The target is a helix-turn-helix protein from Negativicutes: MEPNYLEIGKRLQEARKSANMSQQDLANLMNVSSSYVKNTERGGKPSISYLFTVANNCSVSFDWLLTGTHTSLDLKQIPNSNEETEDLLDNLRNILNTADPDIRIWAKVQLQKMFGEYLPAKK

The starting design is a minibinder of 78 residues: MERIIVRYVVGGYRLEVPLEEAAEVVRKLEVAVEIAREHGDEEEYRELVRAAGFFAFAAELAERLRRREEERRREEEQ

Predicted complex (target, then binder):
């Protein structure tokens, strides 16, 4: 799916206005120039971190900014890196504990493929 | 069946997605990957590619679980 920067820009403007902010208000919040904000609203190419931060601060979903449609994609800023590891472990535990045995074997193979380059060499 | 929520951290934000929606999340993350590619930030790009890979795995898992549930329901209808 290709990004539509003009439509993303319209949704960025919508989000800002719905949060009752001027372009200067958002620029101050984001620590960027008001020209940067204006450019992104006119179809300029924002960074992904800018899009995440707008979504969080304007209370809109990130996926809506990208495509104009919603999934249940919730953004929550995390305060430290230990939660990242715990999230991954919880995902794996829940997936592997509730999956059918054949699905569990398949899942283990996929996880080994995704993370295999971080594993020590086999003896 | 209990609703499985998968969680993945990218860019300092936690994404929380019901497993059955993972395939749509992959399609949206592919848009984000292209934005990062065109913006030129290699770290954002690689981080988003990894996130898309995780949700692609989640989407395949969701499909396999759905097919197993359909098989179980057919067996109950006999």
């Amino acid at each position: 799916m290709e990004p539509n920067y003009l439509e993303i820009g319209k949704r960025l403007q919508e989000a800002r206005k719905s949060a009752n902010m001027s372009q200067q208000d958002l620029a101050n919040l984001m620590n960027v120039s008001s020209s940067y904000v204006k450019n992104t609203e006119r179809g300029g190419k924002p960074s992904i971190s800018y899009l995440f931060t707008v979504a969080n601060n304007c209370s809109v979903s990130f996926d809506w900014l990208l495509t104009g449609t919603h999934t249940s994609l919730d953004l929550k800023q995390i305060p430290n890196s230990n939660e990242e590891t715990e999230d991954l472990l919880d995902n794996l535990r829940n997936i592997l504990n509730t999956a059918d045995p054949d699905i569990r074997i398949w899942a283990k193979v996929q996880l080994q493929k995704m993370f295999g380059e971080y594993l020590p060499a086999k003896k | 069946m209990e609703r499985i929520i998968v969680r993945y951290v990218v860019g300092g934000y936690r994404l929380e997605v019901p497993l059955e929606e993972a395939a749509e999340v992959v399609r949206k993350l592919e848009v984000a990957v292209e934005i990062a590619r065109e913006h030129g930030d290699e770290e954002e790009y690689r981080e988003l590619v990894r996130a898309a890979g995780f949700f692609a795995f989640a989407a395949e898992l969701a499909e396999r679980l759905r097919r197993r549930e359909e098989e179980r329901r057919r067996e109950e209808e006999q």

The site runs across helices, loops and a short strand of the target. The binder's second strand pairs with the target's D74 to I78. Its first helix lies against target residues P3, Y5, F62 and L66, while its second helix runs from the target's I48 to a largely nonpolar surface around I95, I103, W106 and M114. All structures and binding outcomes here come from computed models of the interface, and none is measured. Each candidate is made from the running best, initially the starting design, and compared with it.

The E44S variant is predicted to bind the target much worse and is dropped. Near the start of the binder's second helix, E44 rests against the target's I48 and hydrogen-bonds to the backbone of I48 and S49 and to the S49 side chain. Serine only grazes I48 and makes none of these bonds, probably because it is too short to span the gap.

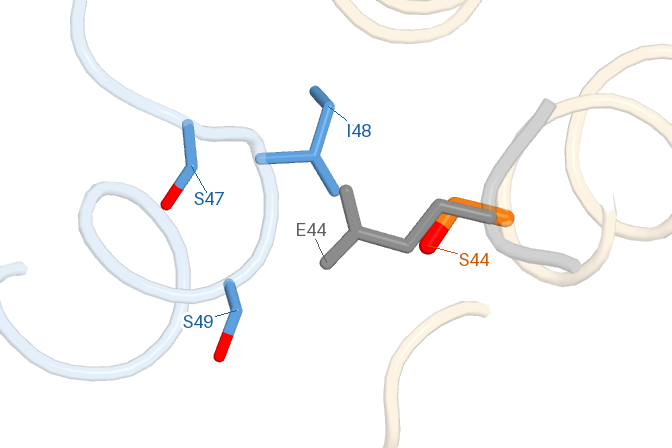
E44S beside target residues S47, I48 and S49, with the old side chain in gray, the new one in orange and the target's residues in blue. Throughout, dashed lines are the polar contacts of just the one model drawn; the text goes by what most predictions agree on, which may be fewer bonds.

Consider R64N. Relative to the running best, the predicted affinity for the target is lowered. Further along the second helix, R64 lies against the target's I103 and W106, whereas asparagine keeps only W106. Arginine has a long hydrocarbon stem beneath its charge, and the smaller amide seems unable to cover the same surface.

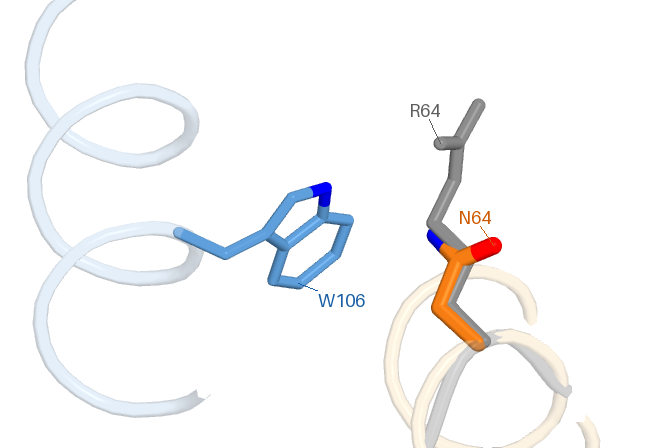
R64N near the target's W106, with the old binder superimposed on the new pose.

Modelled binding after V9I deteriorates. In the binder's first strand, V9 touches the target's I78 and E84. Isoleucine loses I78 and sits instead against E83, E84 and D87. The extra carbon thus appears to trade a nonpolar partner for acidic neighbours, which are poor company for a hydrocarbon side chain.

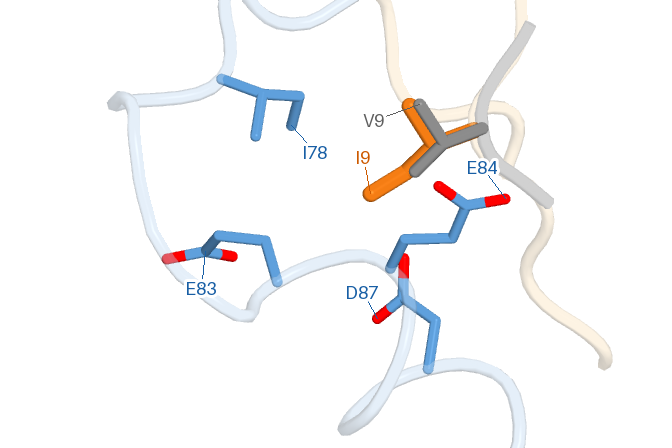
V9I among target residues I78, E83, E84 and D87.

The variant carrying R14H and E34Y is predicted to bind far worse and is set aside. In the running best, R14 of the second strand shares backbone hydrogen bonds with the target's K76, leans on I78 and forms salt bridges with E83 and D87. E34, in the first helix, touches the target's P3 and lies near the like charge of E2. Histidine is shorter than arginine and mostly uncharged, so it would be expected to weaken the salt bridges. However, the candidate cannot be placed reliably on the target, so its contacts are unknown, and neither replacement can be blamed alone.

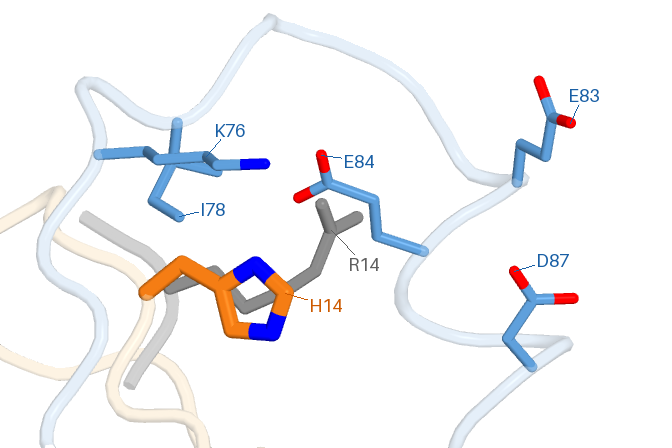
R14H with target residues K76, I78, E83, E84 and D87.

Consider R64L, for which the computed affinity falls below that of the running best. Leucine might seem a natural partner for the target's I103 and W106, yet it only brushes I103 and loses W106. Since both a polar and a nonpolar substitute fall short, the likely asset of the binder's R64 is its length, perhaps helped by the attraction between a cation and an aromatic ring.

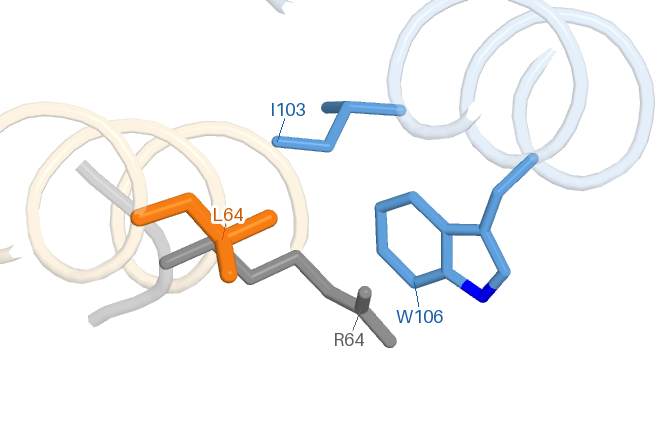
R64L beside target residues I103 and W106.

Predicted binding after E44M improves, and this candidate becomes the running best. Methionine gives up the glutamate's hydrogen bonds to the target's I48 and S49, but stays against I48 and reaches F52 as well. Serine loses the same bonds with nothing comparable in return. A long, flexible, nonpolar side chain therefore seems to suit this hydrophobic patch well enough to outweigh the lost polar contacts.

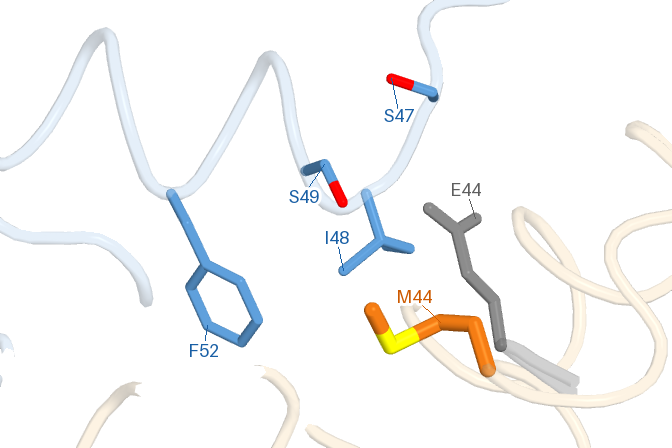
E44M with target residues S47, I48, S49 and F52.

The L48T variant is discarded, with a large loss in predicted binding. The binder's L48 sits one helical turn beyond M44 and also presses on the target's I48. Threonine, smaller and more polar, makes no lasting contact with the target, and the binder's M44 loses F52. This suggests that the two binder residues work as one nonpolar unit.

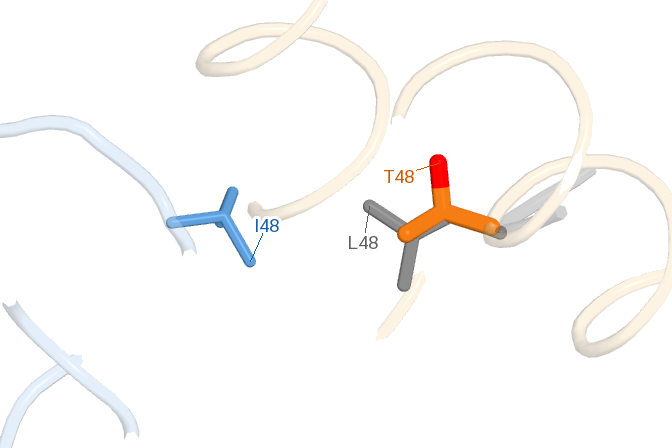
L48T opposite the target's I48.

Consider E21M. Its modelled affinity is lower than that of the running best. Early in the first helix, E21 hydrogen-bonds to both the backbone and the side chain of S72 in a target loop. Methionine cannot reproduce those bonds and merely skims the target's T71. The exchange that helps at binder position 44 plausibly fails here because no comparable hydrophobic surface is within reach.

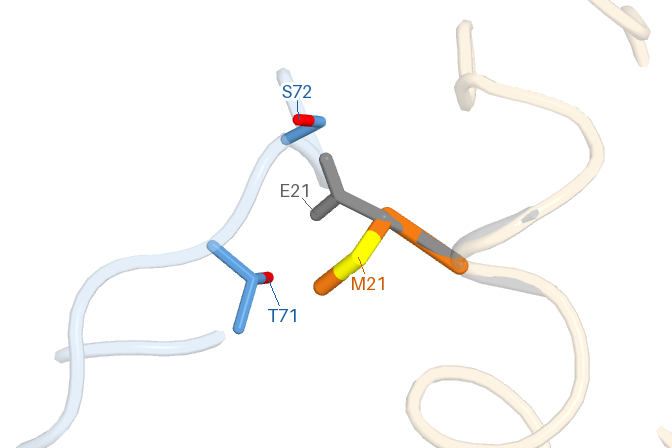
E21M beside target residues T71 and S72.

Computed binding after L48W deteriorates sharply. Tryptophan keeps the leucine's contact with the target's I48 and adds F52 and F62. Elsewhere, though, the binder's V10 loses the target's F52 and its Y13 loses N56. The bulky ring may be pushing its neighbours out of place. Read together with L48T, this points to a space that suits a nonpolar residue of medium size.

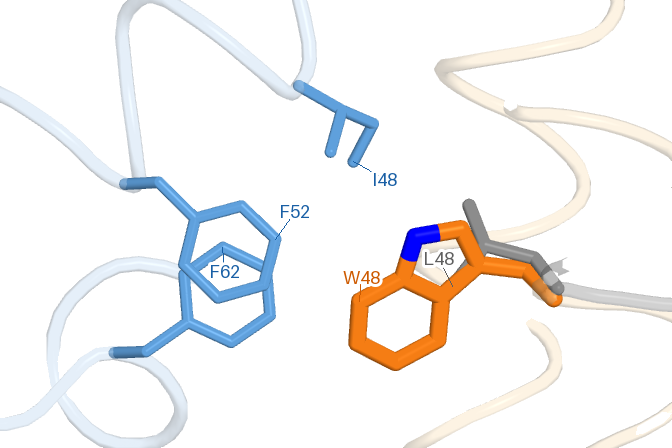
L48W among target residues I48, F52 and F62.

The M44V variant is expected to bind much worse and is not kept. The binder's M44 spans the target's I48 and F52, but with valine no dependable arrangement of the complex emerges, so new contacts cannot be described. Valine is short and, being branched next to the backbone, less comfortable in a helix. Reach is a plausible common thread, since serine and valine both do poorly where the longer glutamate and methionine do better.

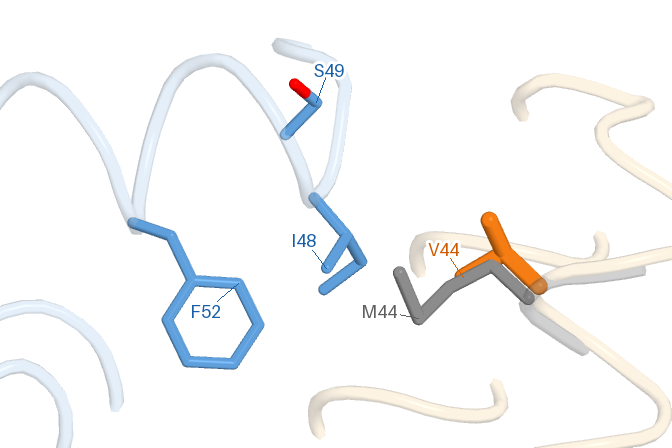
M44V with target residues I48, S49 and F52.

Consider E21S together with F57L. The predicted affinity is lowered relative to the running best. Serine at binder position 21 loses the hydrogen bonds to the target's S72 and only grazes T71. In the second helix, F57 spreads its ring across the target's W106, A107, Q110, L111 and M114, of which leucine retains only W106. Either loss could account for the decline, and their shares cannot be separated.

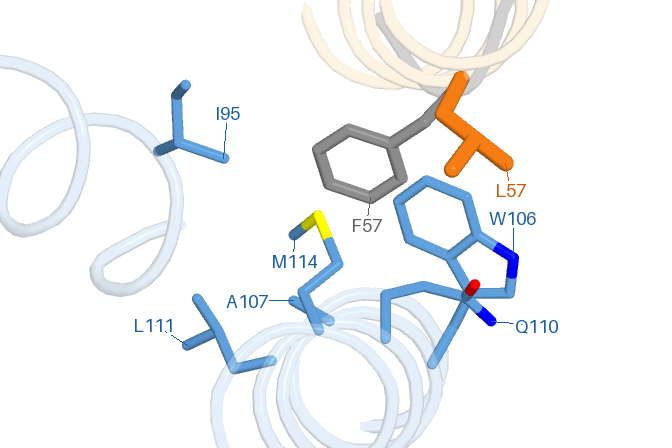
F57L with target residues I95, W106, A107, Q110, L111 and M114.

Modelled binding after I5W and V31E worsens greatly. I5, in the first strand, has only a glancing contact with the target's N91, and tryptophan remains similarly loose near S72, N91 and N94. V31, in the first helix, nestles against the target's M1, P3 and L66, whereas glutamate keeps just P3. A charge on this nonpolar patch is a reasonable suspect, although the tryptophan may contribute too.

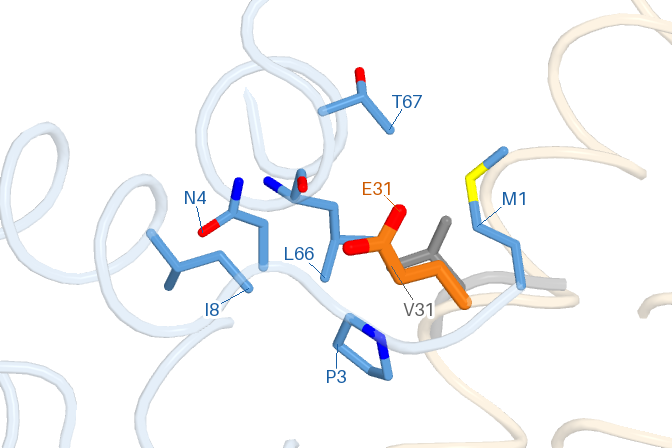
V31E near target residues M1, P3 and L66.

The variant combining V6F and F57L is predicted to bind worse and is dropped. In the first strand, phenylalanine keeps the valine's contact with the target's I95 and adds N91. Leucine at binder position 57 again covers little of what the ring covers, this time only the target's M114, and the binder's L61 loses I95. Both candidates containing F57L decline, which is consistent with a need for the aromatic ring, though neither tests that replacement by itself.

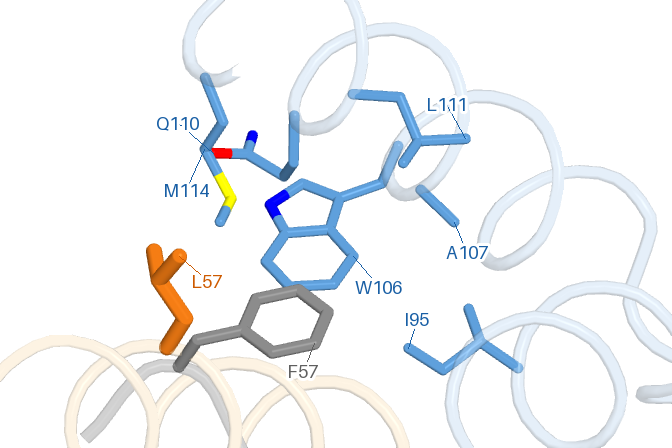
F57L facing target residues W106, A107, Q110, L111 and M114.

Consider A32L, whose computed affinity lies far below that of the running best. A32, in the first helix, is in only light contact with the target's I48, F62 and L66, and leucine engages each more fully. As with L48W, however, the binder's V10 and Y13 lose the target's F52 and N56. The apparent gap may be too small for leucine, so that filling it disturbs the fit nearby.

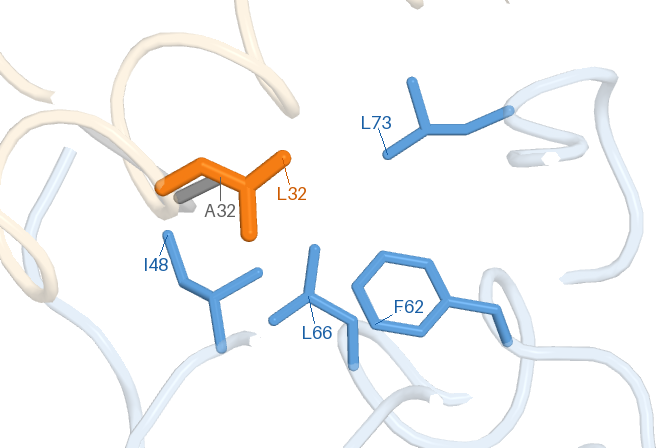
A32L among target residues I48, F62, L66 and L73.

Predicted binding after P18R and H39N improves, and both are carried into the new running best. At the end of the second strand, arginine keeps the proline's contact with the target's S72 and adds a hydrogen bond through its backbone, which has the amide hydrogen that proline lacks. At the end of the first helix, asparagine exchanges the histidine's contact with the target's S47 for a hydrogen bond to the backbone of P46. Each new bond ties the binder to a target loop, and either or both may supply the gain.

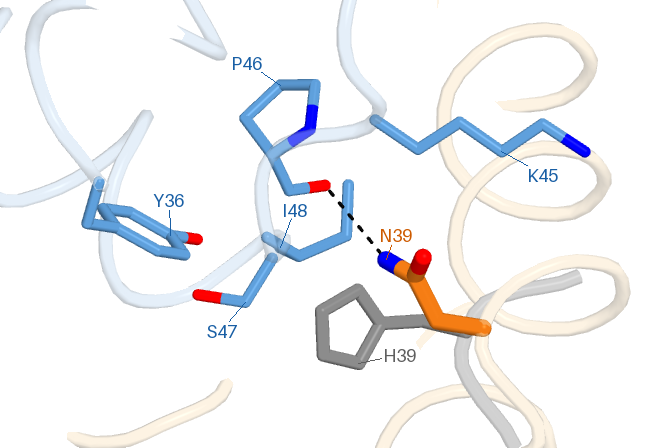
H39N with target residues K45, P46, S47 and I48.

The E75R variant shows no appreciable gain or loss in predicted binding, so the running best stands. Near the end of the binder's second helix, neither glutamate nor arginine makes a persistent contact with the target, which probably explains why reversing the charge matters so little.

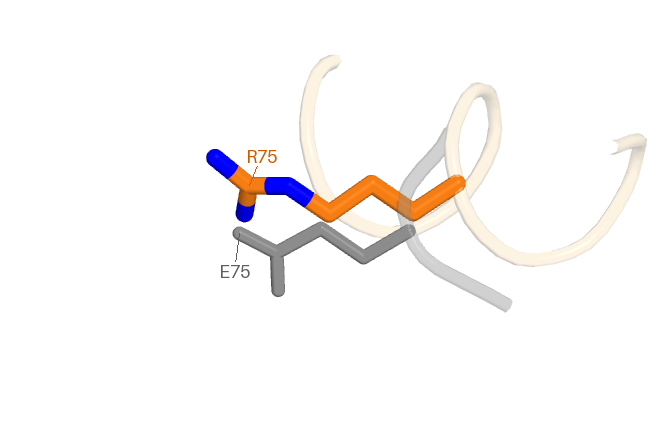
E75R, with no target residue close enough to be drawn.

The best design overall carries P18R, H39N and E44M. It is predicted to bind far better than the starting design, and its interface is modelled with confidence. Its sequence is: MERIIVRYVVGGYRLEVRLEEAAEVVRKLEVAVEIARENGDEEMYRELVRAAGFFAFAAELAERLRRREEERRREEEQ

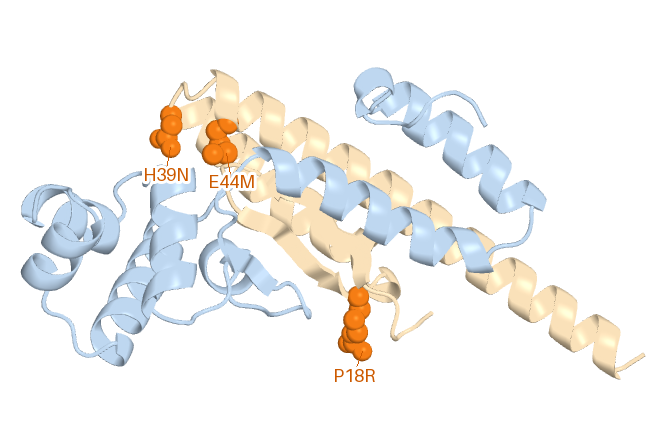
The whole final complex, with the target in pale blue, the binder in pale orange and the side chains that differ from the start as orange spheres.

Against this target, the predictions favor nonpolar side chains of closely matched size around I48, F52 and F62: a long, flexible methionine at binder position 44, leucine at 48 and a small alanine at 32. They also favor valine over isoleucine at binder position 9, and a long arginine at 64 against the target's I103 and W106. On the less certain evidence of paired replacements, the binder does best to keep the aromatic F57 and the nonpolar V31.

Along the target's strand and loops, the models favor backbone pairing and well-placed polar groups. The binder's E21 hydrogen-bonds to S72, R18 and N39 are favored as a pair, and R14, tested only alongside another change, suits the acidic D87. The predictions argue against shortening the side chains at binder positions 44, 48 and 64, crowding positions 32 and 48, and giving up hydrogen bonds where no nonpolar contact takes their place.